Biochemist: Which surface does this nanobody cover on its target, a DUF2750 domain-containing protein from Gammaproteobacteria?

The target sequence is: MSKLTSDIQANLELFVAETQQSKLVWGMRNEEGWLSCDSTEFENSEVMPFWSSKEDAQTHNVEEWSDFEVLEIPLDIFVEDWLLTLAEDGVLVGTNWNSQLEGKELEPSDLAKMYLD

The starting nanobody is: QVQLQESGGGLVQAGGSLRLSCAASGNISNSFIVGWYRQAPGKERELVASITGSGSTYYADSVKGRFTISRDNAKNTVYLQMNSLKPEDTAVYYCAAISIFDWTYSGSDASGWAYWGQGTQVTVSS

Predicted structure:
Amino acid sequence: MSKLTSDIQANLELFVAETQQSKLVWGMRNEEGWLSCDSTEFENSEVMPFWSSKEDAQTHNVEEWSDFEVLEIPLDIFVEDWLLTLAEDGVLVGTNWNSQLEGKELEPSDLAKMYLD
Amino acid sequence: QVQLQESGGGLVQAGGSLRLSCAASGNISNSFIVGWYRQAPGKERELVASITGSGSTYYADSVKGRFTISRDNAKNTVYLQMNSLKPEDTAVYYCAAISIFDWTYSGSDASGWAYWGQGTQVTVSS
Repeated sequence: MSKLTSDIQANLELFVAETQQSKLVWGMRNEEGWLSCDSTEFENSEVMPFWSSKEDAQTHNVEEWSDFEVLEIPLDIFVEDWLLTLAEDGVLVGTNWNSQLEGKELEPSDLAKMYLD
Repeated sequence: QVQLQESGGGLVQAGGSLRLSCAASGNISNSFIVGWYRQAPGKERELVASITGSGSTYYADSVKGRFTISRDNAKNTVYLQMNSLKPEDTAVYYCAAISIFDWTYSGSDASGWAYWGQGTQVTVSS
């Protein structure tokens, strides 16, 4: 049962807490690559969404995203390699977007800082 | 475009050491995992070791404790230090690279790696 709500900040905090416990991050990938979307906050910017549980990612495996597969990423690789690469590519990260696709869009470096404290 | 070239192979007696180098042309960014595969005659390629841009490593059980992979991003080069070599280490050793974004399941699946070197022969005599 999903713990995600309309409280976007709480969903971000849950992302950090659950990934630290499980040591896993979940994303969605198809044959063409990992899911990315246009940013709602910045023109000409992409956002790559991630979830802290498999179940919460799977709620989005429908309609236009039905050809995606939900896949795990080890947390240490996510923080140390993925976030750095996404920052270099100018790609934002989405964390625990709820069933209405509402959620934070963060600079990768800002998300990475949440794991340093 | 990334091109990989291995060097450092050769003939060595059992118990000896070799250091393989994998030099990349073009920019291998931190987004690439680099791995060493080997293929003995009549066998399938197997992943021996891999290293991420941040330096996280993997080793096959058969080489753990004897082989060390390292990465010098400034020189675009990955090294495989091979110690305590055994005759069963005899193989052609291949350098391979894959984008972190193509990493989905296991670094052992050779079909997913985007770039391969031509290979360097390592022969360990008894």

Structural biologist: It covers an acidic helical stretch and the neighbouring strands and loops. With each chain numbered sequentially, binder T52, G53 and S54 in CDR2 hydrogen-bond to target D81, and S31 in CDR1 rests on target T85. In CDR3, I100 and F101 lie against target W82, while D102 forms a salt bridge with target R29. All structures and binding effects here are predictions, and none is measured.

Biochemist: Take the starting design as the reference, replaced whenever a candidate beats it. What does F101→S + D102→Y do?

Structural biologist: It scores far below the reference, with no reliable binding pose. F101 lay against target W34, W82, T85 and L86, and serine is probably too small and polar to cover that patch. The D102 salt bridge goes too, so the blame cannot be divided.

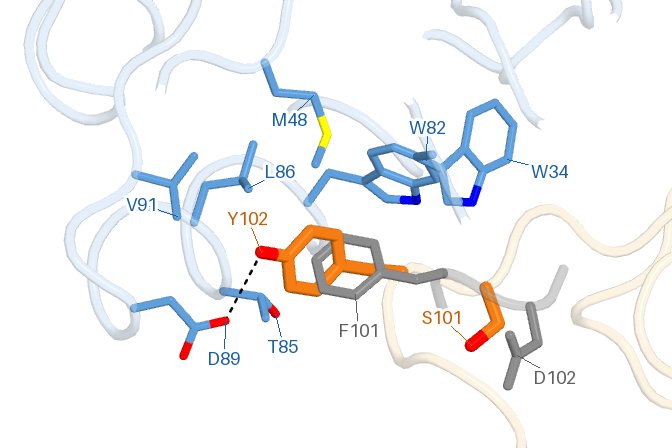
F101→S + D102→Y near target W34, W82 and L86, with old side chains gray, new ones orange and target residues blue. In every panel, a dashed line is a polar contact in that particular model; the text follows the consensus of the predictions, so the two can differ.

Biochemist: What about I100→R?

Structural biologist: That also scores far below, and the model cannot place it with confidence. Isoleucine sat against target D81 and W82. Arginine might seem a partner for the aspartate, but this spot apparently calls for a compact nonpolar side chain.

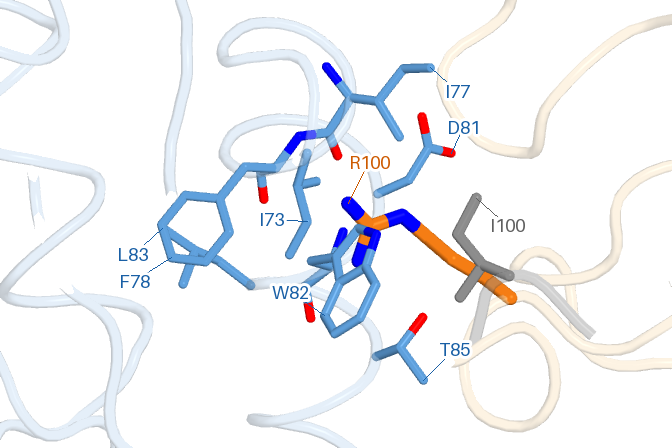
I100→R laid onto the earlier design's pose, near target I77, D81 and W82.

Biochemist: And S31→A + F101→L?

Structural biologist: The candidate scores about level with the reference. Alanine still touches target T85. Leucine loses the side-chain packing on target W34 but keeps W82, T85 and L86, suggesting that an aliphatic group can serve here. Other contacts shift, with binder D102 trading its salt bridge to target R29 for a backbone hydrogen bond. Neither swap is kept.

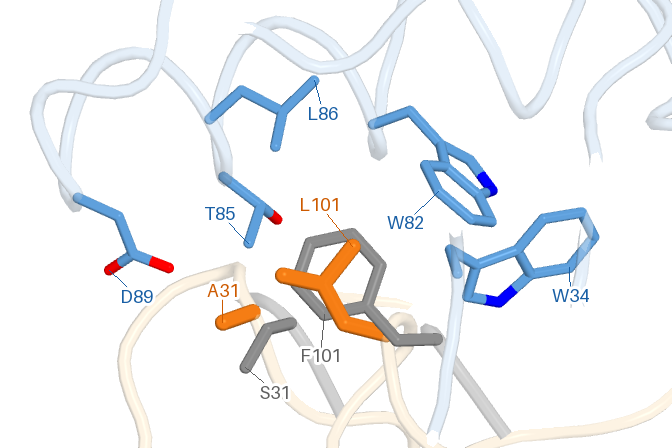
S31→A + F101→L beside target W34, W82, T85 and L86.

Biochemist: How does I100→L fare?

Structural biologist: It scores above the reference and replaces it. Leucine touches the same target residues, D81 and W82, so the contacts alone don't explain the gain. Branching one carbon farther from the backbone may let it fit more comfortably.

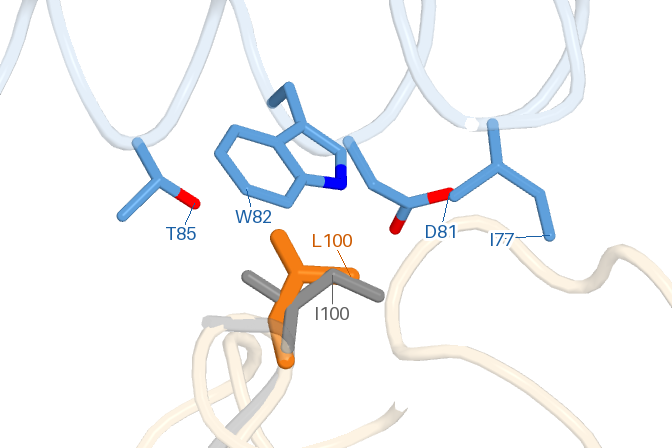
I100→L beside target D81 and W82.

Biochemist: With L100 in place, what comes of F101→Y + T104→D?

Structural biologist: A score above the reference, so both carry forward. Tyrosine keeps the packing on target W82, T85 and L86 and adds a hydrogen bond to D89, which phenylalanine's ring cannot make. Binder L100 also reaches target T85. T104 only grazed target L71, and D104 has no lasting contact. The hydroxyl is the likelier cause, though it isn't isolated.

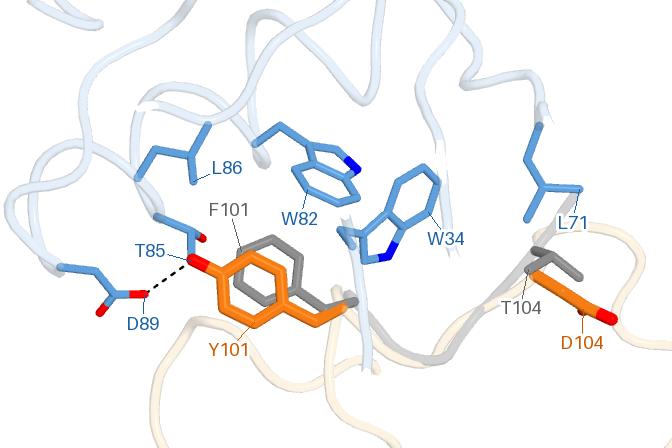
F101→Y + T104→D near target L71, W82, L86 and D89.

Biochemist: What happens with G53→S + S56→R?

Structural biologist: This pair scores below the reference. S53 hydrogen-bonds to target D81, which glycine only brushed here, and R56 exchanges serine's hydrogen bond to target E80 for a salt bridge with D76. That looks attractive, so the drop has no clear explanation. Perhaps the loop needs glycine's freedom.

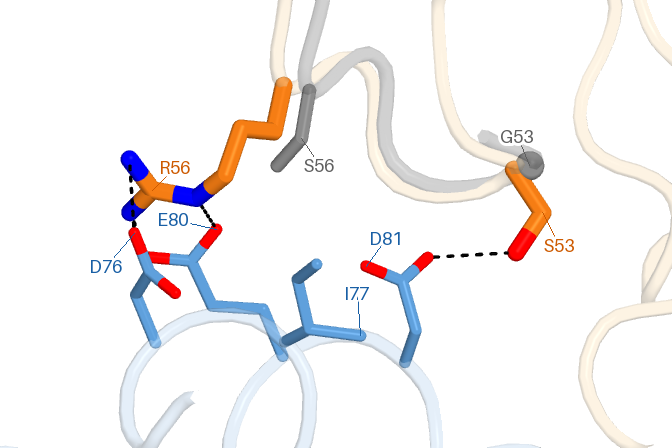
G53→S + S56→R beside target D76, E80 and D81.

Biochemist: And L100→I + Y101→E?

Structural biologist: It scores far below, without a dependable pose. Isoleucine was tolerated in the starting design, which points to glutamate. It removes the ring from target W82 and L86, and would put a negative charge near D89, tyrosine's hydrogen-bond partner.

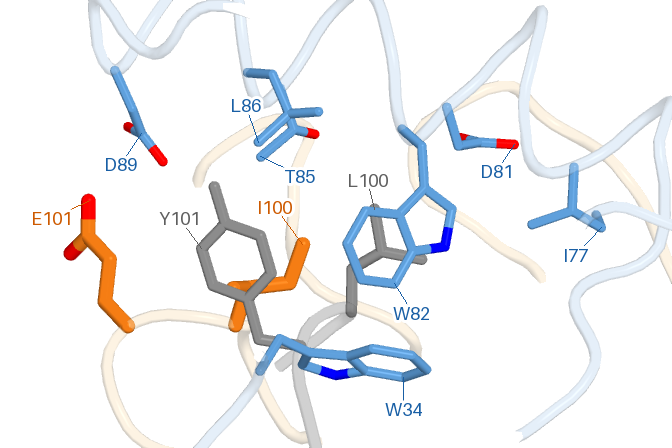
L100→I + Y101→E laid onto the earlier design's pose, near target W82, L86 and D89.

Biochemist: Where does S54→R + L100→D land?

Structural biologist: Far below the reference, again with no trustworthy pose. The S54 hydroxyl that bonded to target D81 is gone, as is leucine's packing on target D81, W82 and T85. Aspartate beside D81 is plausibly repelled, though either swap could contribute.

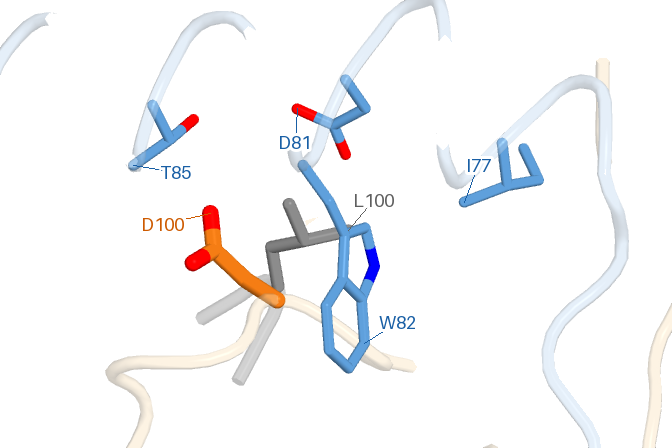
L100→D beside target D81, W82 and T85.

Biochemist: What about S56→H + S106→Y?

Structural biologist: This candidate scores above the reference and takes its place. Where serine bonded to target E80, histidine bonds to D76 and lies against D76 and I77. Its ring offers both a polar group and a flat packing face, which may suit this mixed surface. Binder position 106 has no persistent contact before or after, but a contribution can't be excluded.

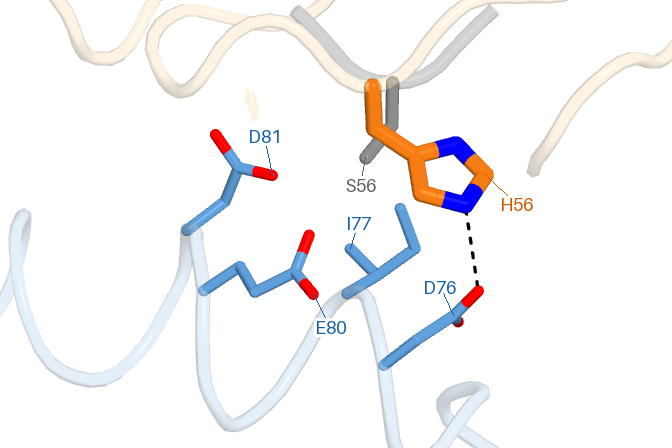
S56→H beside target D76, I77 and E80.

Biochemist: How does S54→K + Y105→N compare?

Structural biologist: It scores below the new reference. Lysine lies along target E80, D81 and L84 and keeps the backbone bond to D81, but loses serine's side-chain bond. Y105 packed against target I73, P74 and I77 and hydrogen-bonded to W82, whereas the smaller asparagine only skims them. Both losses may matter.

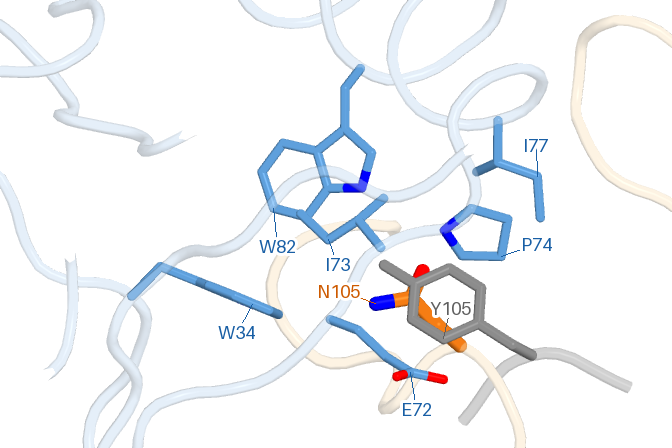
Y105→N near target I73, P74, I77 and W82.

Biochemist: And S31→R + Y101→D?

Structural biologist: That one scores far below. R31 keeps serine's contact with target T85 and adds a salt bridge to D89. D101, however, retains only a backbone bond to target W34, losing all of tyrosine's packing and its bond to D89. The new charge pair apparently cannot make up for uncovering the hydrophobic patch.

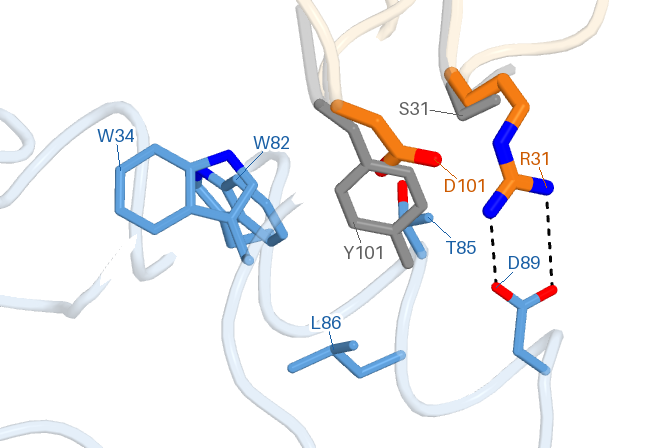
S31→R + Y101→D near target W34, W82, T85 and D89.

Biochemist: What does D102→K + G112→A give?

Structural biologist: It scores above the reference, and both swaps stay. D102 by now hardly touches target R29, while K102 bonds to it through the backbone. Binder Y101 gains a backbone-to-backbone bond with target W34 and packing on M48, and binder W103 also bonds to W34, although Y105 loses target I73 and W82. Position 112 makes no regular contact either way. The loop may be seated better, through either swap.

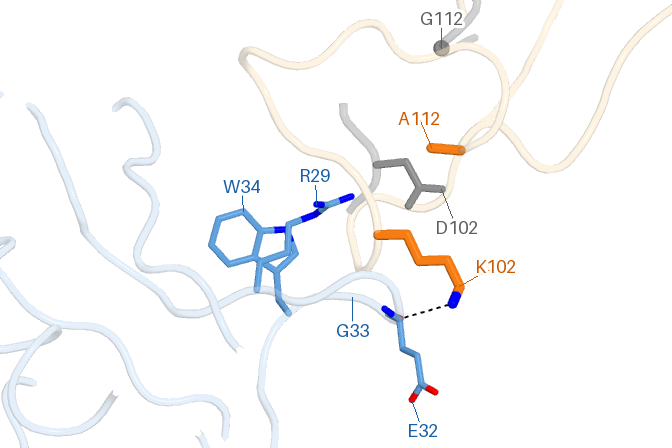
D102→K + G112→A, with target R29, E32, G33 and W34.

Biochemist: What is the effect of N30→R?

Structural biologist: It scores about the same as the reference and isn't adopted. Asparagine just brushed target D81, while arginine lies on L84 and forms a salt bridge with E88. An exposed charge pair may gain little over contact with water.

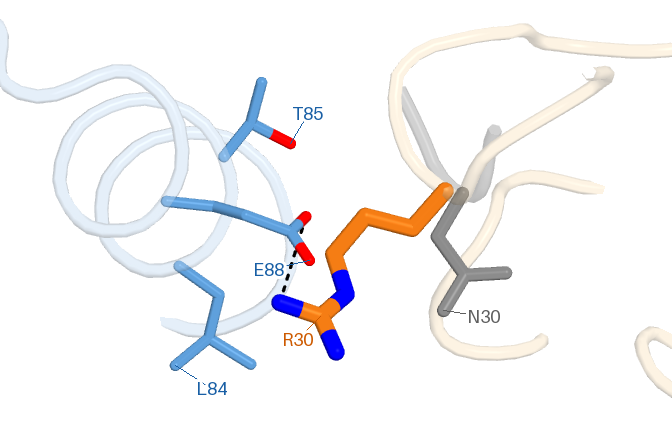
N30→R near target L84, T85 and E88.

Biochemist: And D109→R?

Structural biologist: The candidate scores below the reference. Neither residue at this CDR3 position holds a contact with the target, and the only addition is binder K102 touching target E32. The contacts leave the drop unexplained.

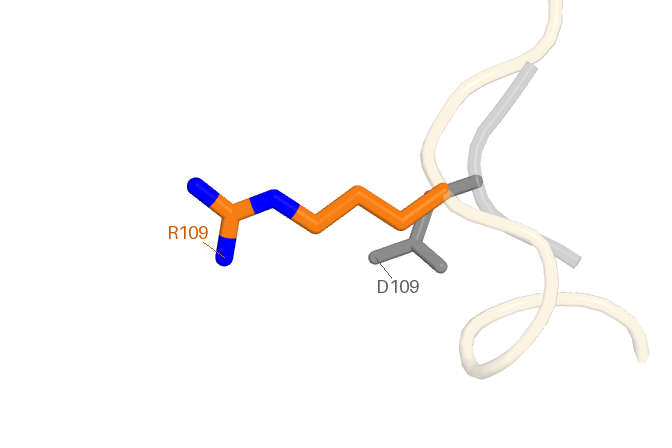
D109→R, with no target residue close enough to draw.

Biochemist: How about N30→R + G107→D?

Structural biologist: Together they score roughly even with the reference, which stays. R30 again pairs with target E88 and rests on L84. Position 107 stays clear of the target with either residue, and binder W103 loses its packing on target I77.

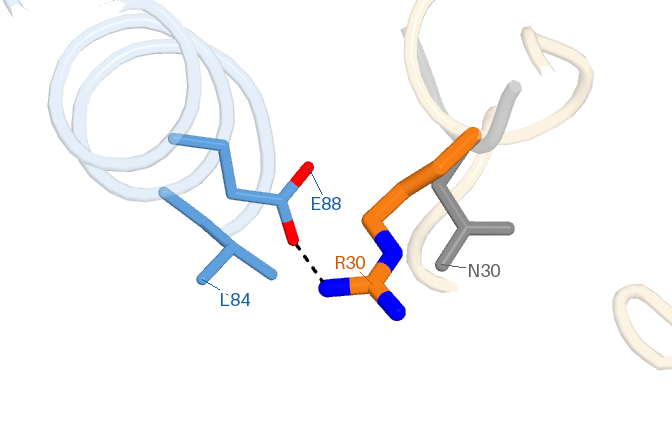
N30→R beside target L84 and E88.

Biochemist: What does F32→D do in the binder's CDR1?

Structural biologist: It scores below the reference. Neither side chain steadily touches the target, so any explanation is indirect. The ring may support the binder's own loops, or extra negative charge may be unwelcome near an acidic surface.

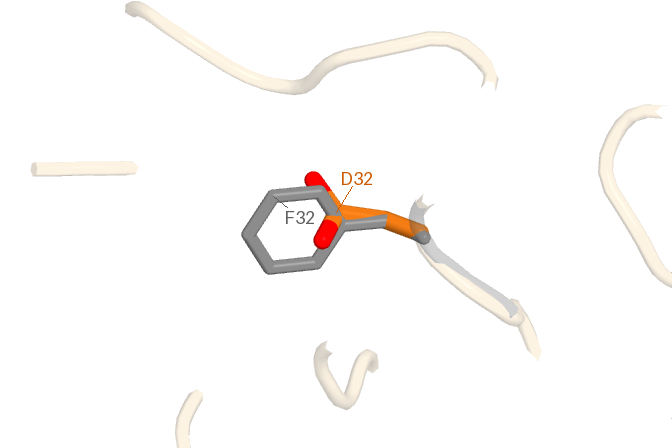
F32→D, with no target residue near enough to show.

Biochemist: And the combination N30→R + F32→D?

Structural biologist: Below the reference is where it scores too. R30 makes its salt bridge to target E88, and D32 still has no stable contact. Given the single swaps, the cost probably comes from position 32, and arginine doesn't offset it.

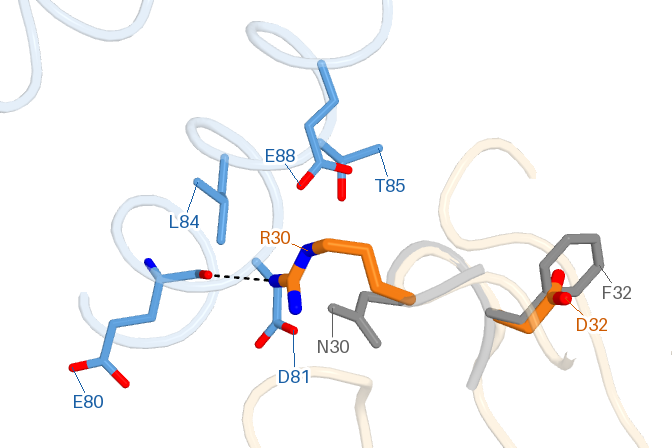
N30→R + F32→D, with target D81, L84 and E88.

Biochemist: What about G107→D alone?

Structural biologist: It scores on a par with the reference and is left out. Neither glycine nor aspartate engages the target, and this part of CDR3 seems to tolerate the charge.

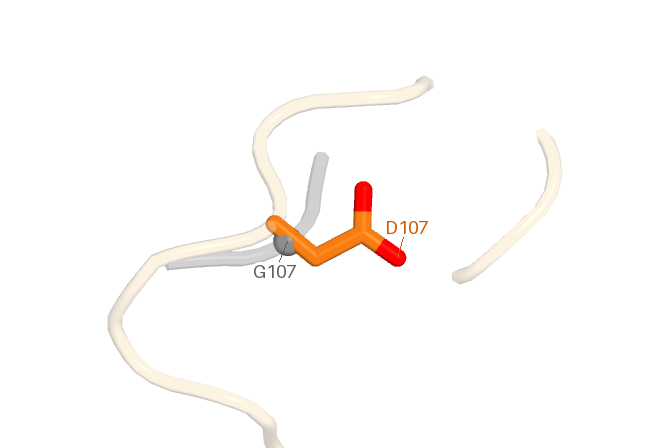
G107→D, with no target residue within drawing range.

Biochemist: Which design comes out best overall?

Structural biologist: The one carrying S56→H + I100→L + F101→Y + D102→K + T104→D + S106→Y + G112→A. It scores far above the start, and its predicted interface is confident.

Its sequence is: QVQLQESGGGLVQAGGSLRLSCAASGNISNSFIVGWYRQAPGKERELVASITGSGHTYYADSVKGRFTISRDNAKNTVYLQMNSLKPEDTAVYYCAAISLYKWDYYGSDASAWAYWGQGTQVTVSS

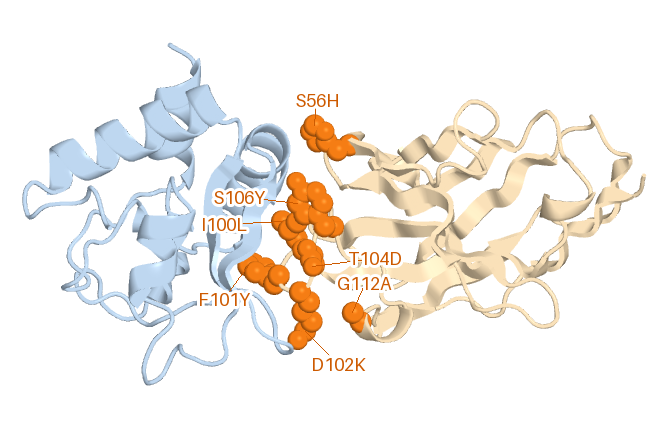
The final complex, with the target pale blue, the binder pale orange and side chains that differ from the start as orange spheres.

Biochemist: So what does this target want from a binder?

Structural biologist: The predictions favor hydrophobic packing around target W82, edged with hydrogen bonds. Binder position 100 does best with leucine, against target D81, W82 and T85. Position 101 needs a large, uncharged side chain, and the best design's tyrosine covers target M48, W82, T85 and L86 while bonding to D89. Backbone bonds tie binder residues 101 to 103 to target R29 and W34. Beyond them, Y105 covers target P74 and I77, and in the final model Y106 bonds to target E72.

In CDR2, the predictions favor keeping the small T52, G53 and S54 against target D81, with histidine at 56, which ends up packing on target D76 and I77 and bonding to E80.

They argue against charge at binder position 100, small polar or acidic residues at 101, and assuming that residues off the interface, such as F32 and D109, are free to change. Although the surface is acidic, no candidate with an added arginine improves predicted binding, even when a salt bridge forms.